# A minibinder against a DsbA family protein

The starting design is a 70-residue minibinder that rests two helices and a tail loop against a DsbA family protein from Streptomyces bluensis. All structures and outcomes here come from computer prediction, and none has been tested experimentally.

Target: MSDSSPARPAAVVLDVWCELQCPDCRSALADLSALRARYGDRLEVRLRHFPLEKHKHAFAAAQAAEEAAEQGKAWPYVEAVLGRVEELGREGEPLLIDVARELGLDAGEFDTALIDGRHILIVDADQAEGKAIGVTGTPTYVIGGERLDGGKSQEGLRERIEEIADRLLAEGASGS

Starting design: QLTREERRAAGLRRQAERYRELARRAGGDDFDPAKFSLDDIDSQEAFLEFLREVARIRRAQDPDWRPERQ

Here is the predicted structure of the unmutated complex.
């Protein structure tokens, strides 16, 4: 989902390691929305998969998010599933398919994608990269080389992310 | 008519076959067909083990190789 606006300096990247059965990732949505609204194209928020083993349906939900991205509705899908995180825990894959249908996605292709393994490698690779950089819970934010753990508390994290983003954008504008 | 689990195994084997061909093309003398049997691919765990060997081959030729989203 890229903006076709005129050429700009490179965007600051915020990686967010998360998974869709995590209530703390649901709680993070408001801050992520505020960050996207504040920075627009100057901040790229990338969702990185980190399915926690204790959450039975998190890996399938990550595959579902990849299929939603393939069909052009990644963020709406992630928001919808996180909004129903308790239902995901109880119902599993049927919920994932229901959300796809409600968003107008191709539910038949979605069902096939959840079982044929087409997205397993991408999800596994994100999880492995997260582990390699020290991610142990979700959500975890990475910006400007700094890792911020949101799984224990969200307090102050948006402000810290803004401080880092503002600094990086100022450095890019000065040509440092 | 195939059950959901049988469809899963068949799908995983089709994906594994695609990745095996990529590894064969990339691996040259390092490609060992005995390490890439499709018959053992009947679960997500078996598939992930298979893919780790594919990645090993690919990164031997391109250390920065990463899976693509498609």
């Amino acid at each position: 989902m890229s903006d076709s606006s005129p050429a700009r300096p490179a965007a600051v990247v915020l990686d967010v390691w998360c998974e869709l059965q995590c209530p703390d990732c649901r709680s993070a949505l408001a801050d992520l929305s505020a960050l996207r609204a504040r920075y627009g194209d100057r901040l790229e928020v990338r969702l990185r998969h980190f399915p926690l083993e204790k959450h039975k349906h998190a890996f399938a939900a990550a595959q579902a998010a990849e299929e939603a991205a393939e069909q052009g509705k990644a963020w709406p899908y992630v928001e919808a599933v996180l909004g129903r995180v308790e239902e995901l825990g109880r119902e599993g894959e049927p919920l994932l398919i229901d959300v796809a249908r409600e968003l107008g996605l191709d539910a038949g292709e979605f069902d096939t994608a959840l079982i044929d393994g087409r997205h397993i490698l991408i999800v596994d690779a994100d999880q492995a990269e997260g582990k390699a950089i020290g991610v142990t819970g979700t959500p975890t934010y990475v910006i400007g080389g700094e890792r911020l753990d949101g799984g224990k508390s969200q307090e102050g994290l948006r402000e810290r992310i803004e401080e880092i983003a503002d600094r990086l954008l100022a450095e890019g504008a000065s040509g440092s | 008519q195939l059950t959901r689990e049988e469809r899963r195994a068949a799908g995983l084997r089709r994906q594994a076959e695609r990745y095996r061909e990529l590894a064969r093309r990339a691996g040259g003398d390092d490609f060992d067909p005995a390490k890439f049997s499709l018959d053992d691919i009947d679960s997500q765990e078996a598939f992930l083990e298979f893919l780790r060997e594919v990645a090993r081959i690919r990164r031997a030729q391109d250390p920065d190789w990463r899976p693509e989203r498609q």

On the binder's first helix, Arg4 and Arg7 form salt bridges with target Asp111 and, together with Arg8, cover target Ile115. The second helix meets target Ile120 and Leu121, while the tail reaches target Ile122, Ala125 and Glu129. Mutations always refer to the binder, and each mutant is compared with the parent sequence, the best design up to that point.

## 1. Arg7Met and Arg8Leu

This first-helix mutant ranks lower and cannot be placed reliably on the target. Both replacements could cover target Ile115, but neither is charged, and methionine cannot keep Arg7's salt bridge to target Asp111. Lost charge is a plausible cause.

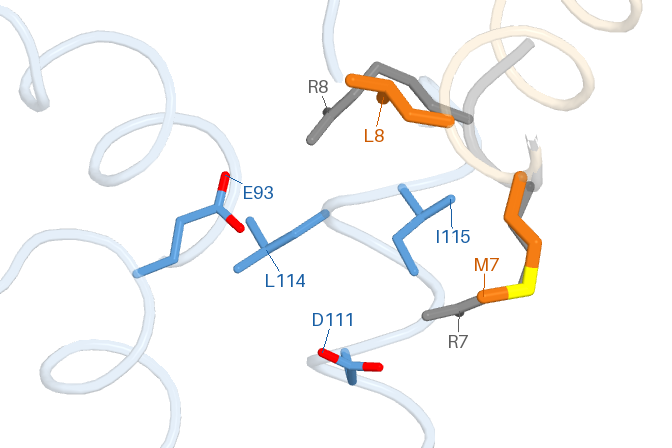
Arg7Met and Arg8Leu near target Glu93, Asp111 and Ile115, with old side chains gray, new ones orange and target residues blue. These views use one predicted model apiece and draw its polar contacts as dashes; some don't hold up in repeat predictions, and the text doesn't count them.

## 2. Arg66Lys and Pro67Val

These tail mutations are predicted to be harmless. Lysine loses the salt bridge to target Glu129, and valine keeps target Leu121 but lets go of Ile122 and Ala125. A new bridge from binder Arg8 to target Glu93 may compensate.

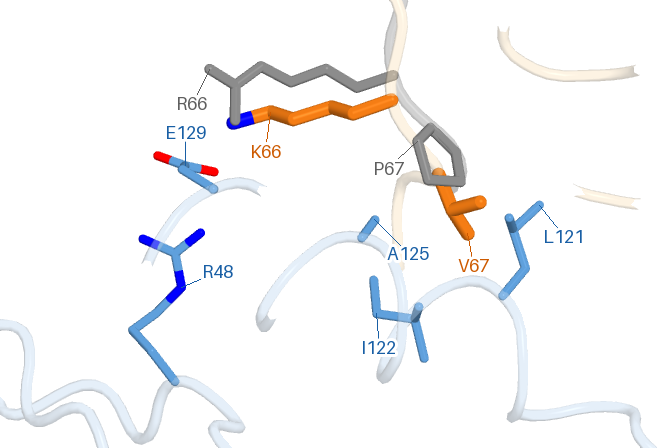
Arg66Lys and Pro67Val near target Leu121, Ile122, Ala125 and Glu129.

## 3. Leu12Ala and Arg52His

With one mutation in each helix, computed binding goes down and the placement becomes uncertain. Leu12 only grazes target Asp116, Gly117 and Ile120, as Arg52 does target Asp124, so the contacts explain little. Lost bulk or lost charge could be responsible.

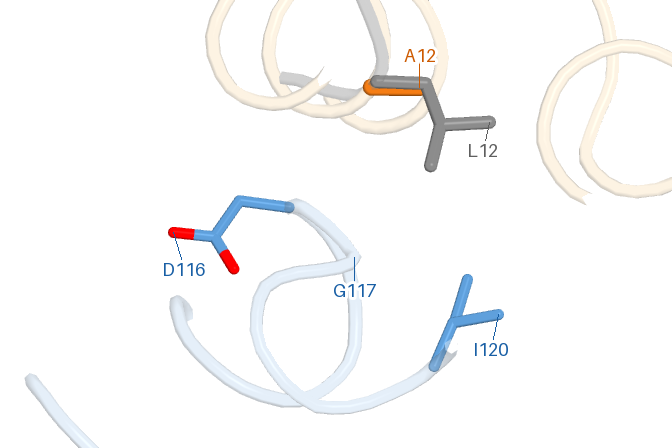
Leu12Ala near target Asp116, Gly117 and Ile120.

## 4. Arg7Val and Gln44Tyr

The pair is predicted to be harmful, leaving no dependable binding mode. Valine cannot bridge to target Asp111, and tyrosine puts a large ring where the second helix meets target Phe59 and Ile120. Either could account for the decline.

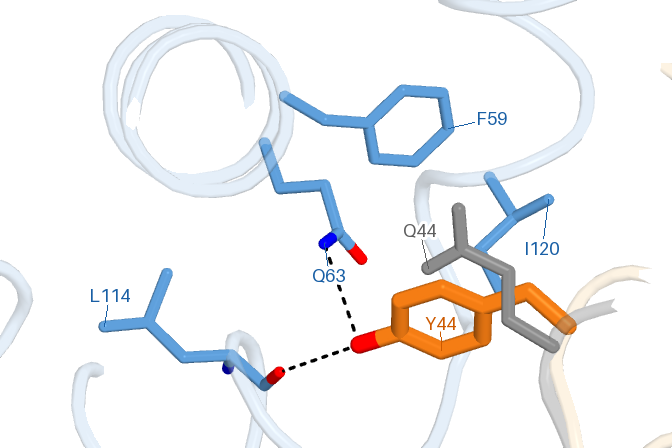
Gln44Tyr near target Phe59, Gln63 and Ile120.

## 5. Gln15Val

Predicted affinity decreases with this first-helix mutation, and the binder's position is no longer well defined. Glutamine lies against target Gly117 and Arg118, in a loop. Valine's purely nonpolar side chain may be a poor match there.

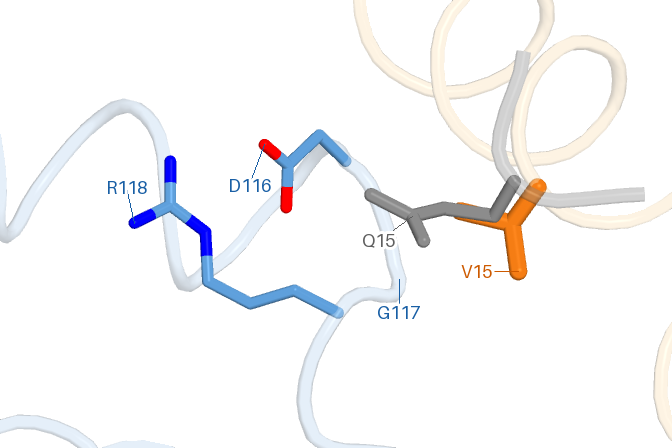
Gln15Val near target Asp116, Gly117 and Arg118.

## 6. Gln44Leu

This mutant ranks level with the parent sequence. Leucine touches target Phe59 and Ile120 just as glutamine does, and binder Arg8 gains a bridge to target Glu93. The glutamine amide thus appears dispensable at this stage.

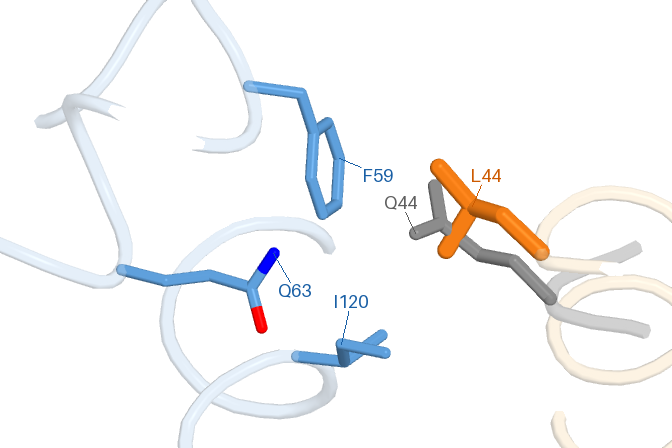
Gln44Leu near target Phe59, Gln63 and Ile120.

## 7. Arg8Asn

Computed binding goes down, and the model cannot settle on a placement. Arginine's long stem lies over target Ile115, with the acidic Glu93 nearby. Short, neutral asparagine probably serves neither the hydrophobic patch nor the charge.

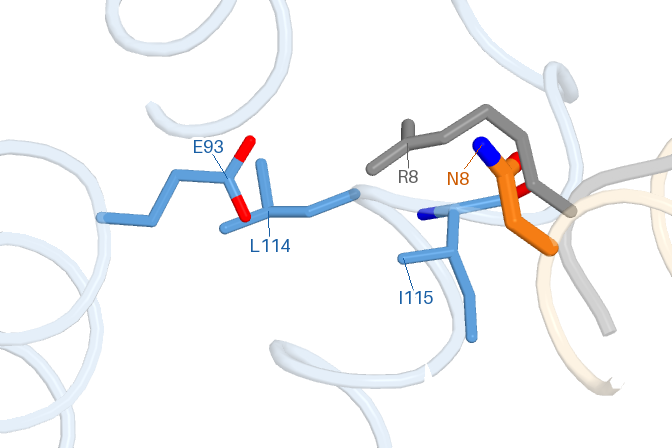
Arg8Asn near target Glu93 and Ile115.

## 8. Leu12Arg and Pro67Ile

This mutant ranks far lower, with no trustworthy arrangement of the complex. Arginine brings length and charge to the tight approach near target Gly117, while isoleucine replaces the proline lying on target Leu121, Ile122 and Ala125. Valine's earlier tolerance at 67 casts suspicion on Arg12, though it is not tested alone.

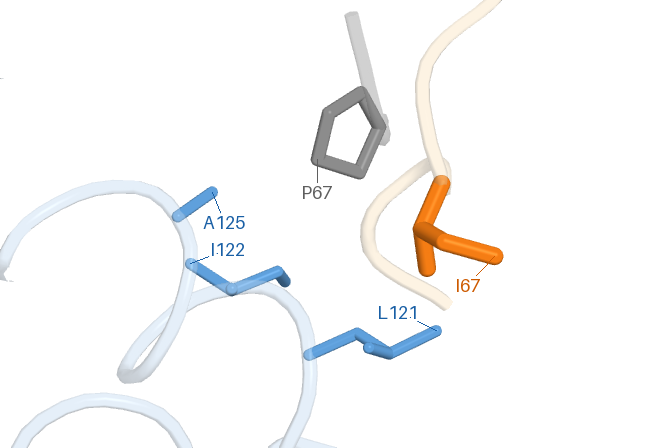
Pro67Ile near target Leu121, Ile122 and Ala125.

## 9. Gln15Thr

The mutation is predicted to be helpful and enters the parent sequence. Threonine trades glutamine's contacts with target Gly117 and Arg118 for a hydrogen bond to the backbone of target Asp116. Valine has nearly the same shape but no hydroxyl, which suggests that this bond makes the difference. Elsewhere, binder Arg66 gains a bridge to target Asp126, and binder Gln44 leaves target Phe59.

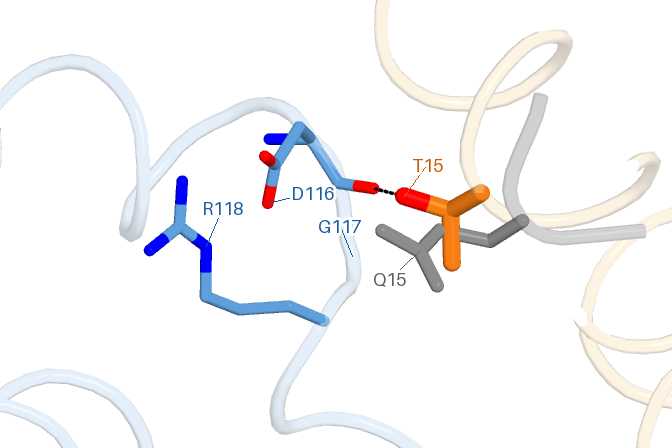
Gln15Thr near target Asp116, Gly117 and Arg118.

## 10. Gly11Phe and Arg18Ile

Predicted affinity decreases sharply with these first-helix mutations. Where glycine just brushes target Asp116, phenylalanine presses on Thr112, Ile115 and Asp116. Isoleucine loses a faint contact with target Arg118, and binder Arg66 loses target Asp126. Added contact need not mean better fit: the ring may wedge the helix away.

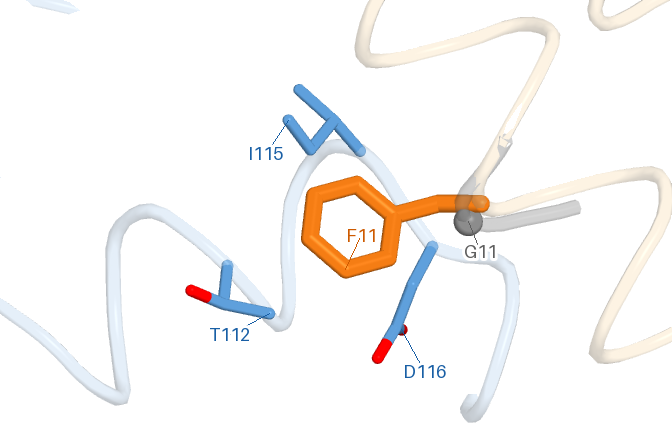
Gly11Phe near target Thr112, Ile115 and Asp116.

## 11. Arg59Leu and Arg66Gly

Computed binding is essentially unchanged. Leucine gives up the second helix's slight contact with target Ala125. Glycine removes the tail's bridges to target Asp126 and Glu129, but also an unfavorable approach to target Arg48. Binder Arg69 takes over both the Asp126 bridge and the repulsion, perhaps evening the balance.

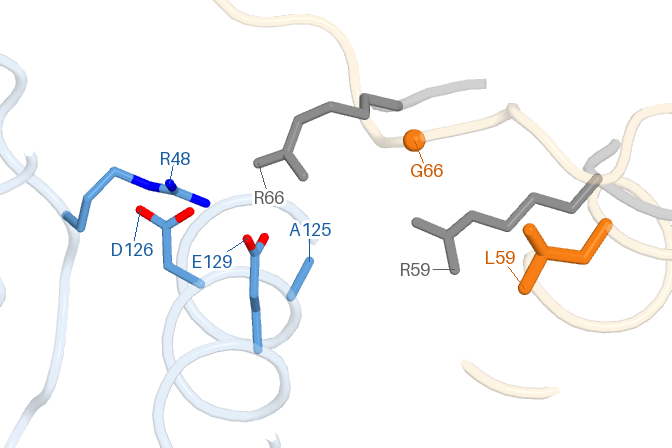
Arg59Leu and Arg66Gly near target Arg48, Ala125, Asp126 and Glu129.

## 12. Gly11Asn and Leu48Phe

The combination is predicted to be very harmful, and the docking becomes unreliable. Both mutations add bulk, at 11 opposite target Asp116 and at 48, where leucine rests on target Asp124. Crowding at either site is plausible.

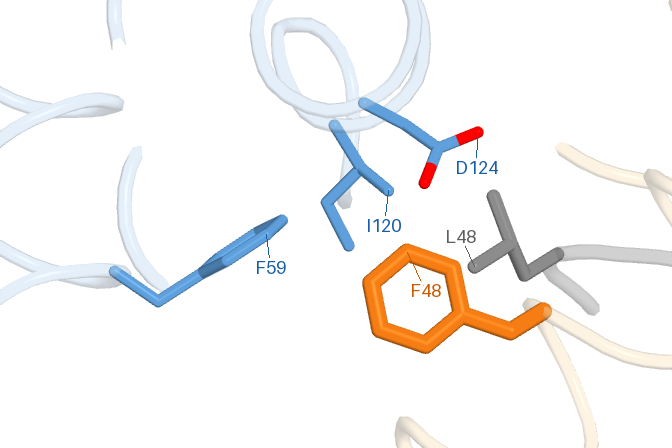
Leu48Phe near target Phe59, Ile120 and Asp124.

## 13. Phe47Leu and Glu68Arg

Predicted affinity increases greatly, and both mutations are carried forward. On the second helix, leucine keeps phenylalanine's contacts with target Gly117 and Ile120, while binder Gln44 regains target Phe59 and hydrogen-bonds to target Gln63. Tail residue 68 only skims target Ile122, before and after. The smaller leucine may seat the helix better, or the charge reversal may suit this acidic surface; their shares cannot be separated.

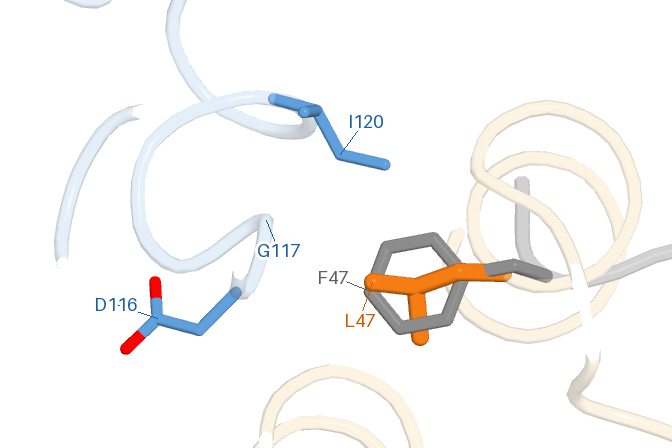
Phe47Leu near target Asp116, Gly117 and Ile120.

## 14. Leu12Met and Ala34Asp

These mutations are predicted to be harmless, without offering a gain. Methionine, similarly sized and nonpolar, preserves leucine's contact with target Asp116. Residue 34, in a binder loop, has no lasting contact with the target in either form.

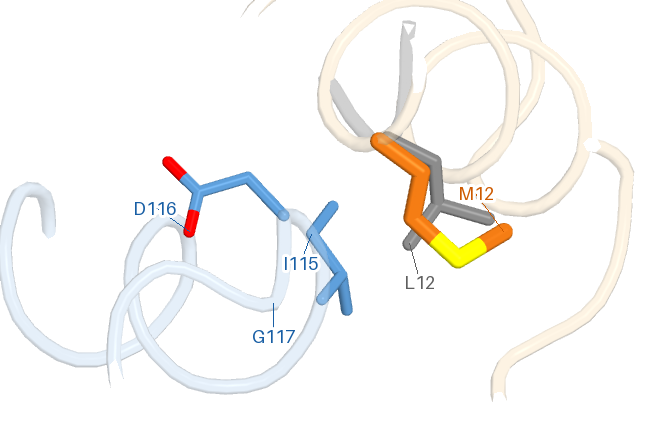
Leu12Met near target Ile115, Asp116 and Gly117.

## 15. Ile57Phe and Arg58Leu

This mutant ranks higher and becomes the parent sequence. Neither second-helix position holds a persistent contact with the target, before or after, so the interface does not explain the gain. Better packing within the binder is one possibility.

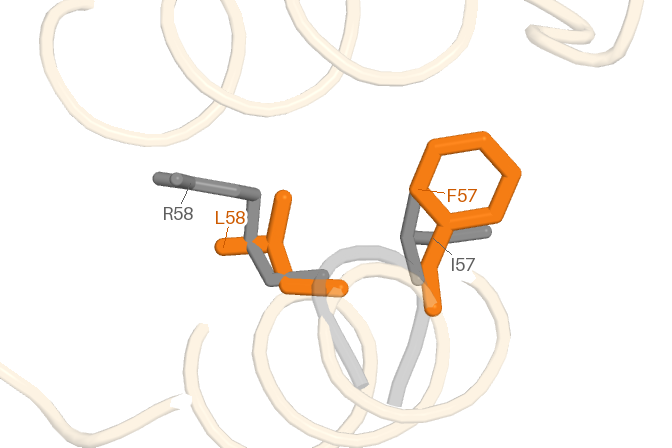
Ile57Phe and Arg58Leu, with no target residue close enough to be drawn.

## 16. Arg52Lys and Gln70His

Predicted affinity holds steady, and the parent sequence stays. Lysine retains the salt bridge that Arg52 now makes to target Asp124, suggesting that either cation serves. At the binder's end, histidine exchanges a glancing contact with target Glu70 for packing against target Ala69.

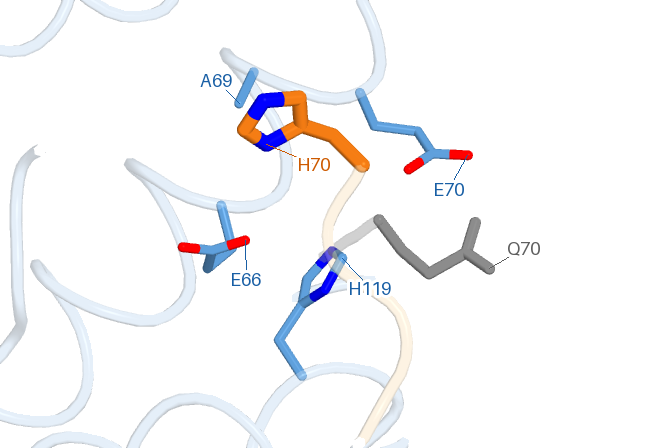
Gln70His near target Glu66, Ala69, Glu70 and His119.

## 17. Thr15Leu

Computed binding goes down steeply. Leucine touches target Gly117 but cannot hydrogen-bond to the backbone of target Asp116. Binder Ala55 also loses target Leu121, although binder Arg69 gains target Ile122. As with valine, a nonpolar side chain seems ill suited to this loop.

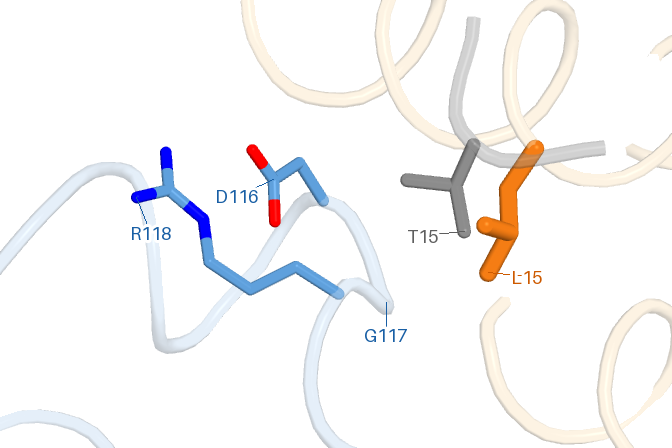
Thr15Leu near target Asp116, Gly117 and Arg118.

## The resulting design

The best design is mutant 15, which carries Gln15Thr, Phe47Leu, Ile57Phe, Arg58Leu and Glu68Arg. It ranks far higher than the start, and its interface is predicted with confidence.

Final design: QLTREERRAAGLRRTAERYRELARRAGGDDFDPAKFSLDDIDSQEALLEFLREVARFLRAQDPDWRPRRQ

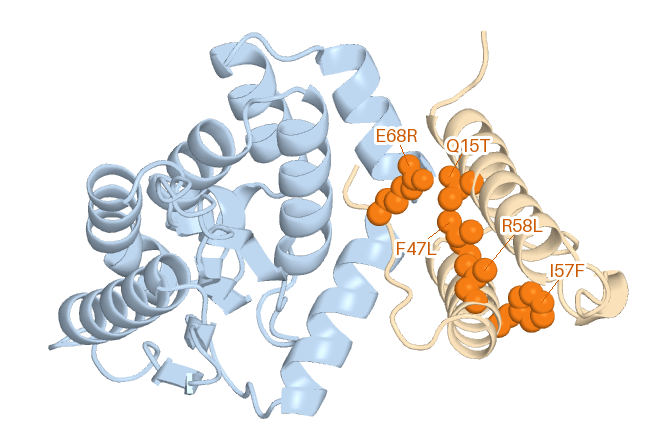
The final complex, with the target pale blue, the binder pale orange and side chains that differ from the start as orange spheres.

## What the target asks of a binder

The predictions favor long, positive side chains at binder positions 4, 7 and 8, covering target Ile115 beside the acidic Glu93 and Asp111, though only Arg8 is tested alone. The clearest preference is for threonine at 15, bonding to the backbone of target Asp116. Nearby, the better designs keep glycine at 11 and leucine or methionine at 12.

The hydrophobic center, target Ile120 and Leu121, is covered by binder leucines 47, 48 and 51, supported by Tyr19, Gln44, Ala55, Trp65 and Pro67. Arginine or lysine at 52 pairs with target Asp124, whereas the tail's salt bridges appear replaceable.

The predictions disfavor nonpolar residues at 15 and a short, neutral residue at 8. On the weaker evidence of paired mutations, they also argue against removing the charge at 7, adding bulk at 11 or 48, and placing alanine or arginine at 12.